# Substitutions in a nanobody against HypA

The binder covers a surface of the bacterial hydrogenase maturation factor HypA made of the N-terminal helix and the strands beside it. The binder is a nanobody, and its long CDR3 loop lies across both helix and strand, while CDR2 reaches strands farther along the protein.

Target sequence: MHEVGITRSIIEIAERSARDQGASKILSVTVEIGALSGVMAEAVEFCFEACSCGTFLEGATLIIEQIAGRGRCRECGTEAAIDTFTFACPACGEFALDRLQGDELRIREMEID

Starting nanobody: QVQLQESGGGLVQAGGSLRLSCAASGSLSGYSEMGWYRQAPGKEREFVATITDDGSTNYADSVKGRFTISRDNAKNTVYLQMNSLKPEDTAVYYCAVPYYVDDEPGIELIYWGQGTQVTVSS

This is the structural model for those sequences.
Amino acid sequence: MHEVGITRSIIEIAERSARDQGASKILSVTVEIGALSGVMAEAVEFCFEACSCGTFLEGATLIIEQIAGRGRCRECGTEAAIDTFTFACPACGEFALDRLQGDELRIREMEID
Amino acid sequence: QVQLQESGGGLVQAGGSLRLSCAASGSLSGYSEMGWYRQAPGKEREFVATITDDGSTNYADSVKGRFTISRDNAKNTVYLQMNSLKPEDTAVYYCAVPYYVDDEPGIELIYWGQGTQVTVSS
């Protein structure tokens, strides 16, 4: 399952960052996951405890902030909420939506000991 | 490592203006996205605005029409022009830069500045 791979990558990046700061333990990590990213927040949450065992994140709190999709139409300028099935501008009908947000897969911050 | 230096905060009367700057430096060349967040006392840090290297902008609803984000790509500097300031705009303003640390699966780490205080008096 690719969320397991993503969860392991988050942990590895967080450990590297903490180690570079001279720490060996992470107390919490806050991750942004966009609604349009293709990553299921619940799957990452489900995997986290098992994936973090034996790492700097063992026993750490995982905080996931889900970021809603938003788009702007190049033709009419309307900004609207969008999901993975939104292809046309809800105001003018043109296939001209640019994504403003919703693609995030980011470690926003971490608390180290 | 990325280093971010904010400036331009201060005390201003309601209706006034301020211009914030954030210079990004370090071993990294160019940034695809730079942005501003803010945190009022007792509240969570919230999104204000972002700008991509090609000039696309995104704003929080609470600041649209009043704030303008811009960037100077040659200097890796982002600016926030804040007009028609209100007391509810009072917060510490943070510069933020997401940076890719793995190209598969494209996970980013957000780097933050130290913050600059903006206080809007009534």

All structures and outcomes here are computed, with a score of the predicted interface deciding each comparison in place of an experiment. Residues are numbered sequentially along each chain, not by an antibody scheme. Every substitution is in the binder, and each variant is compared with the baseline, the best design up to that point.

## G106->L and L109->F

In CDR3, G106 only grazes target L105, while L109 rests against target I107. With both replaced, the modelled interface deteriorates. Binder L106 still only grazes its neighbour, and F109 spreads over target S17, I107 and M110. Leucine may restrict a bend that glycine allows, or the ring may fit poorly despite its wider reach; the pair does not separate these possibilities.

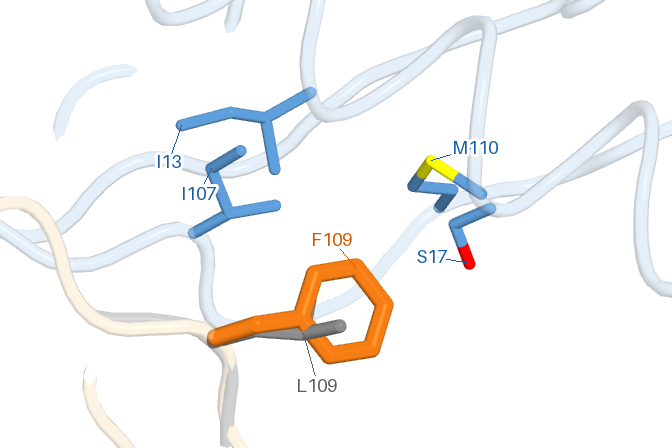
L109->F beside target I13, S17, I107 and M110, with the old side chain gray, the new one orange and target residues blue. The close-ups each come from a single predicted structure, whose polar contacts are dashed; a bond that most other predictions lack is treated as absent in the text.

## D102->N

CDR3 residue D102 lies against I13 of the target helix, and asparagine keeps its shape while removing its charge. Predicted binding is essentially unchanged. N102 makes no persistent contact with the target, which suggests that the aspartate contributes little here. The baseline stays.

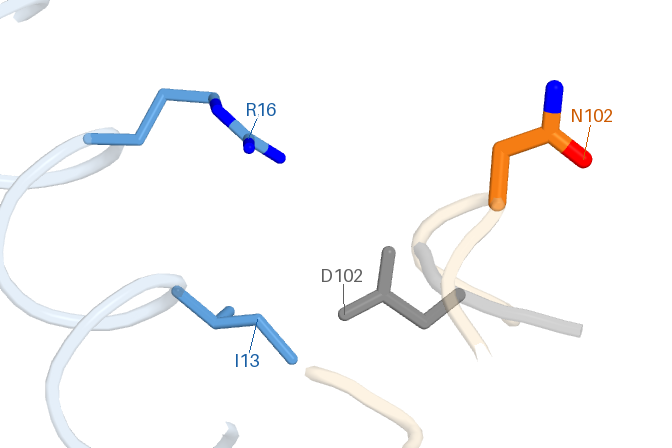
D102->N near target I13 and R16.

## D102->Y

The same aspartate next to target I13 becomes a large aromatic residue. The variant is about level with the baseline by the score. Y102 keeps the I13 contact and adds a hydrogen bond to target E12, perhaps too exposed to water to be worth much. It is not kept.

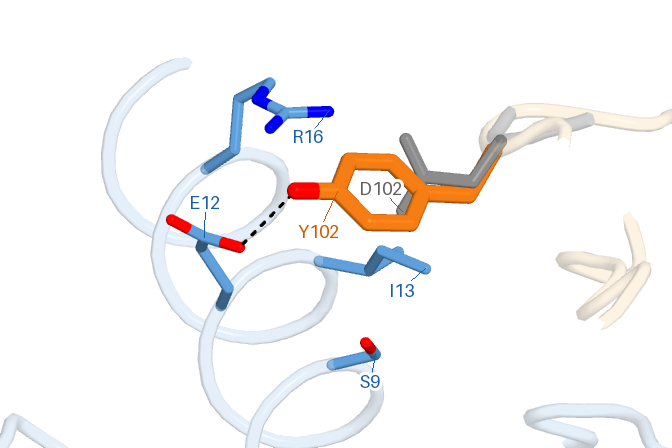
D102->Y with target S9, E12, I13 and R16.

## I110->Q

Binder I110, in CDR3, lies against target R106 and R108 and pairs its backbone with target I107. With glutamine here, the modelled interaction gets much weaker. The model cannot place this variant reliably, so its contacts are unknown. Isoleucine favours an extended backbone and can cover the hydrocarbon stems of arginines, and a flexible polar residue probably does both less well.

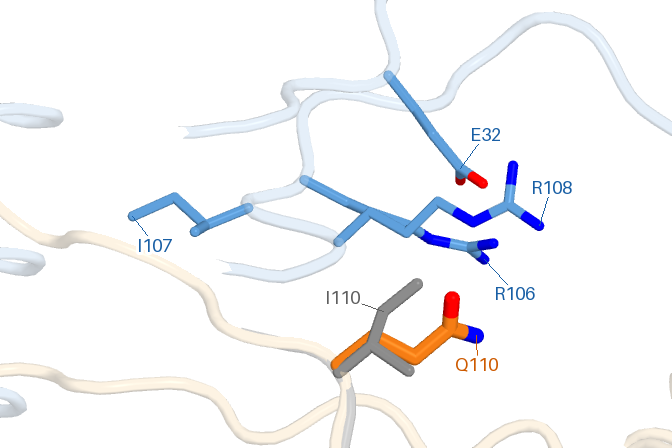
I110->Q laid onto the baseline pose, near target E32, R106, I107 and R108.

## I107->Y

The binder's I107 sits between helix and strand, touching target S9, I10, I13 and L105. The tyrosine variant is far inferior by the score, and no dependable binding pose emerges. This largely nonpolar groove likely suits a compact aliphatic side chain better than a long ring tipped with a hydroxyl.

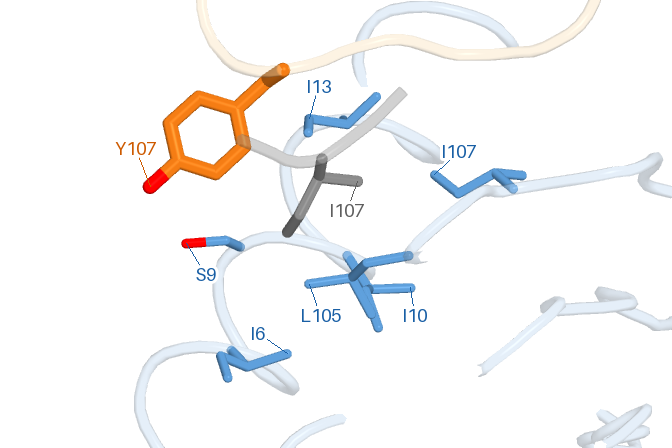
I107->Y laid onto the baseline pose, among target I6, S9, I10, I13, L105 and I107.

## N58->D

In CDR2, N58 leans on target L100 and hydrogen-bonds to target Q101. Aspartate reduces predicted binding. D58 holds no lasting contact, and farther away binder P105 leaves target I6. Two like-charge pairings also disappear, binder E44 with target E65 and binder K64 with target R70, without rescuing the variant. A likely cause is that aspartate lacks the amide's hydrogen-bond donor and is costlier to place against a leucine.

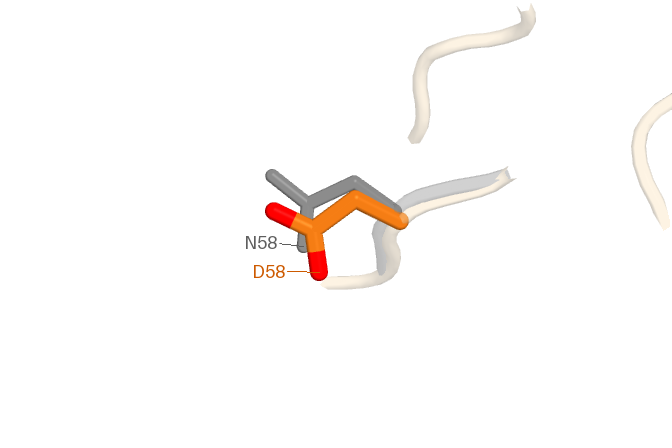
N58->D with the old binder laid onto the new pose, and no target residue close enough to be drawn.

## I110->W

Tryptophan replaces the isoleucine that covers target R106 and R108 and pairs with the backbone of target I107. The modelled interface deteriorates sharply, leaving the pose uncertain. Taken with the glutamine variant, this suggests that hydrophobicity alone is not enough and that isoleucine's compact, branched shape matters.

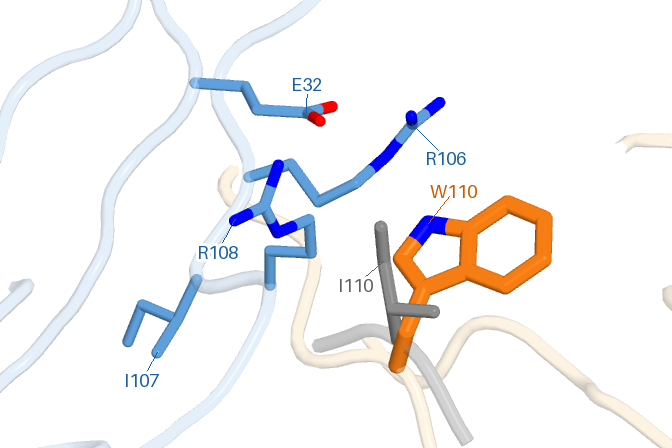
I110->W near target E32, R106, I107 and R108.

## S56->I

CDR2 residue S56 has no regular partner on the target. With isoleucine, the modelled interaction gets stronger. I56 settles against target D98, plausibly adding close-fitting surface that the short serine cannot supply. This variant becomes the baseline.

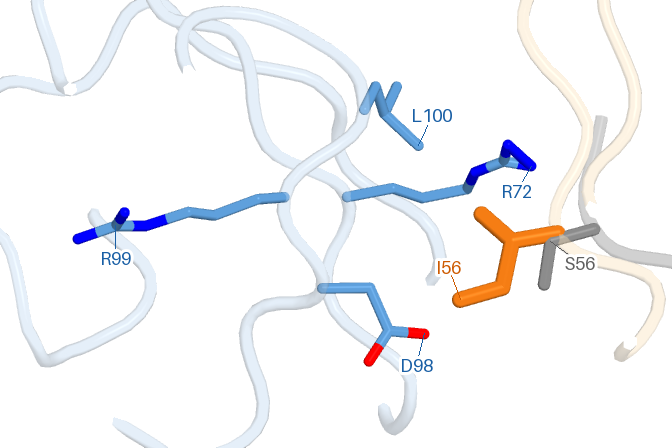
S56->I with target R72, D98, R99 and L100.

## V101->Q

V101 in CDR3 touches target I13, and glutamine is longer and more polar. The score shows no real difference. Q101 of the binder retains the I13 contact and hydrogen-bonds to target R16, a gain that may merely offset lost hydrophobic character. Valine stays.

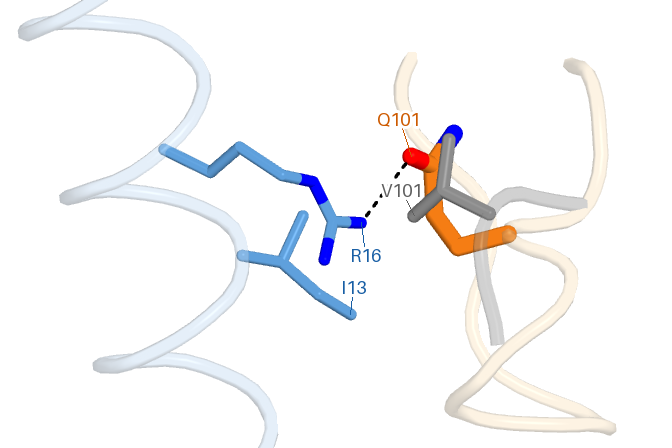
V101->Q beside target I13 and R16.

## L109->S

Binder L109, which rests on target I107, shrinks to serine. Predicted binding is greatly reduced. S109 loses touch with the target and the pose shifts. Binder I107 now meets target I107, but binder E33 loses its salt bridge to target R106, and binder I110 loses its backbone pairing with target I107. The leucine therefore seems to hold this stretch of CDR3 in register.

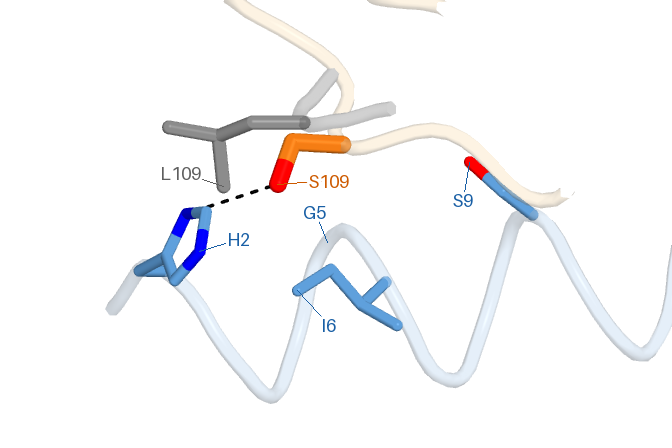
L109->S with the old binder laid onto the new pose, near target H2, G5, I6 and S9.

## E104->Q

CDR3 residue E104 only brushes target S9. Changing it to the neutral amide leaves predicted binding about the same. Q104 hydrogen-bonds to target S9 and E12 and lies against S9 and I13. Binder D103 gains a salt bridge to target R16 but also approaches the like-charged E12, and binder P105 loses target I6. These gains and losses may cancel, and the substitution is not kept.

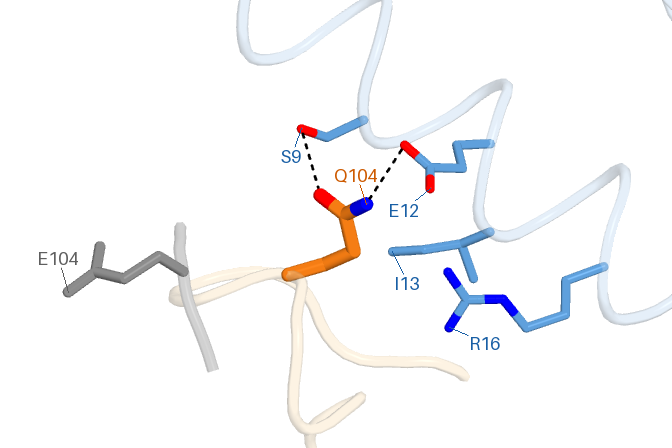
E104->Q with the old binder laid onto the new pose, near target S9, E12, I13 and R16.

## T57->I and E108->K

T57 in CDR2 hydrogen-bonds to target R72, partly through backbone. E108 in CDR3 pairs its backbone with target L105 and I107, and lies along target R106, forming a salt bridge with it. The double variant is far inferior by the score and has no trustworthy pose. Putting a positive charge beside R106 is the natural suspect, although an effect of I57 cannot be excluded.

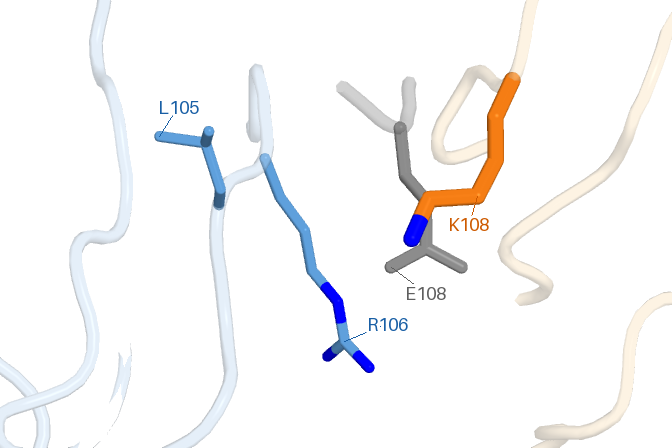
E108->K laid onto the baseline pose, beside target L105 and R106.

## V101->I

The valine touching target I13 grows by one carbon. The modelled interface neither improves nor deteriorates appreciably. I101 makes the same contact, and together with the glutamine result this points to a tolerant position. The baseline still has valine.

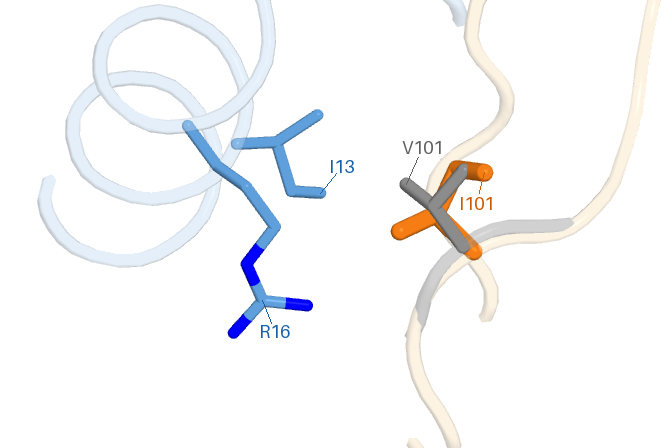
V101->I beside target I13 and R16.

## T57->Y and P105->Y

Binder T57 hydrogen-bonds to target R72, and binder P105 touches target I6. With tyrosine at both positions, the modelled interface improves. Y57 keeps the backbone hydrogen bond and lies against R72, while Y105 covers target H2, G5, I6 and S9. Binder I107 also reaches target I107.

An aromatic ring is a good partner for arginine, and target G5, having no side chain, leaves a flat patch of helix where a ring can lie. Either tyrosine or both could account for the gain, and both enter the baseline.

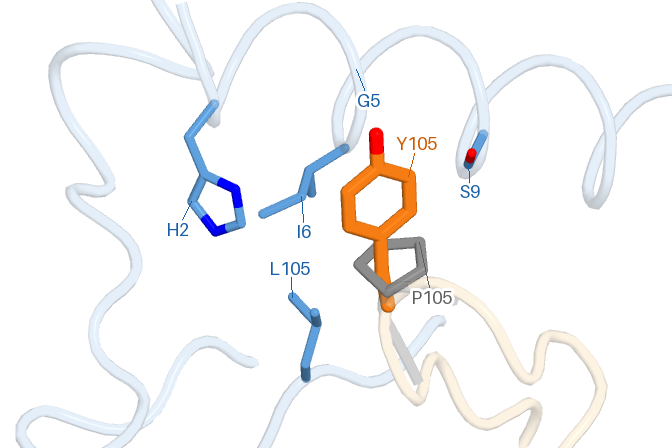
P105->Y with target H2, G5, I6, S9 and L105.

## I107->R

Binder I107 now contacts target S9, I13, L105 and I107. Arginine makes the modelled interaction far weaker, and the complex cannot be predicted with confidence. As with tyrosine, a larger, more polar side chain appears to suit the groove badly, here with the probable added cost of burying a charge.

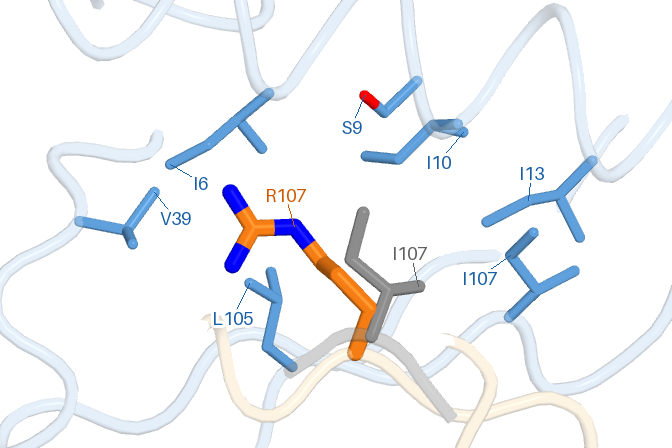
I107->R laid onto the baseline pose, among target I6, S9, I10, I13, V39, L105 and I107.

## Y105->G and E108->L

Binder Y105 covers target H2, G5, I6 and S9, while binder E108 supplies backbone pairing and a salt bridge to target R106. When both are replaced, predicted binding falls steeply and no reliable pose remains. Glycine removes the ring and loosens the loop, and leucine cannot form the salt bridge. Their separate costs are unknown.

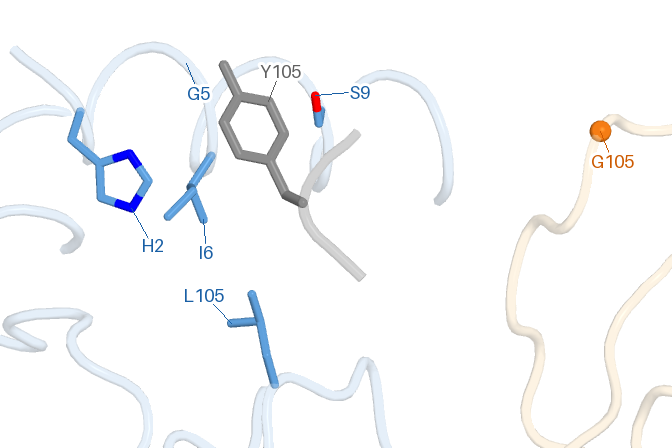
Y105->G laid onto the baseline pose, with target H2, G5, I6, S9 and L105.

## P98->A

P98, near the start of CDR3, presses against target R106. The alanine variant is superior by the score. A98 has only a marginal contact with R106; elsewhere binder D102 gains a hydrogen bond to target S9, and binder Y37 loses one to target E32. These contacts do not clearly explain the gain, though removing proline may let the loop settle more easily. A98 joins the baseline.

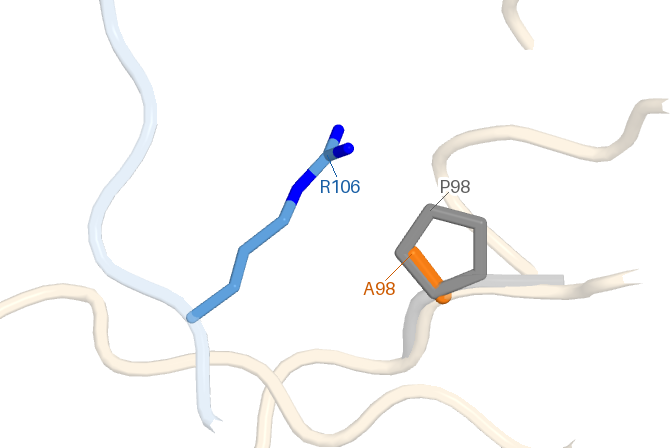
P98->A beside target R106.

## I56->R

Binder I56 lies against target D98, and arginine places a positive charge near that acid. The modelled interaction gets weaker. R56 hydrogen-bonds to the backbone of target R99, with neither a salt bridge to D98 nor the former packing. A snug nonpolar contact seems to be worth more here than a long, mobile charge, and I56 stays.

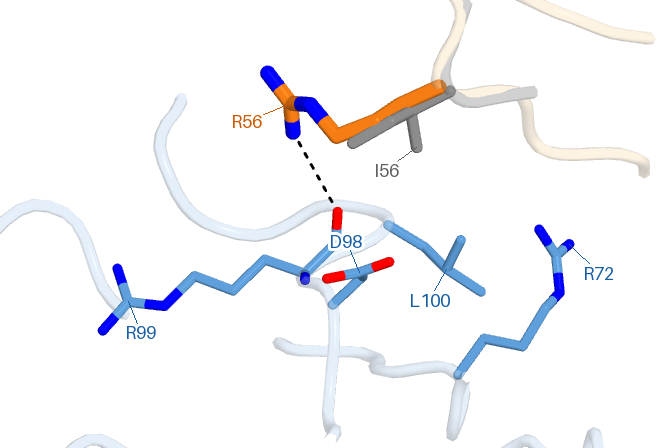
I56->R with target R72, D98, R99 and L100.

## The resulting design

The best design carries S56->I, T57->Y, P98->A and P105->Y. It is far superior to the starting nanobody by the score, and its interface is predicted with confidence.

Final nanobody: QVQLQESGGGLVQAGGSLRLSCAASGSLSGYSEMGWYRQAPGKEREFVATITDDGIYNYADSVKGRFTISRDNAKNTVYLQMNSLKPEDTAVYYCAVAYYVDDEYGIELIYWGQGTQVTVSS

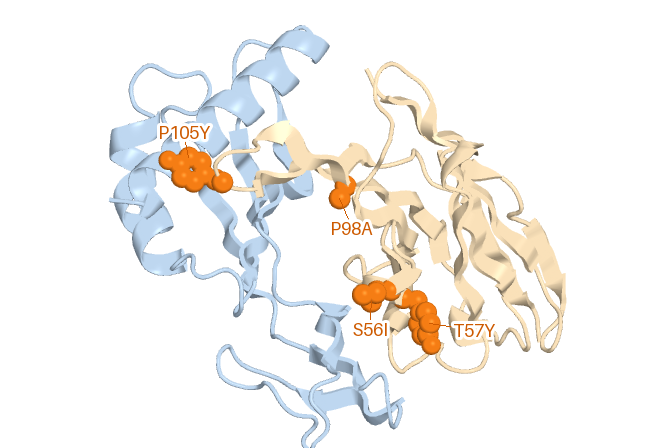
The whole final complex, with the target pale blue, the binder pale orange and the side chains that differ from the start as orange spheres.

## What the predictions favor against HypA

The core of the modelled interface is binder residues 107 to 110, running along the target strand from L105 to R108. The predictions favor isoleucine at binder 107, in the groove beside the helix, and leucine at 109, against target I107. They also favor isoleucine at binder 110, over target R106 and R108. Glutamate at binder 108 joins binder E33 in salt bridges to target R106 and looks worth keeping, although it is only ever replaced alongside another residue.

Around this core, the favored residues in CDR2 are isoleucine at 56 against target D98 and a neutral asparagine at 58 by target L100 and Q101. Tyrosines at binder 57 and 105, on target R72 and the start of the helix, are favored as a pair, and alanine is preferred to proline at binder 98. Binder positions 101, 102 and 104 tolerate the changes tried, but extra hydrogen bonds from them bring no clear predicted gain.

The changes to avoid are bulky or polar residues at binder 107 and 110, a small polar residue at 109, a negative charge at 58, arginine in place of isoleucine at 56 and, less certainly, loss of the acid at 108.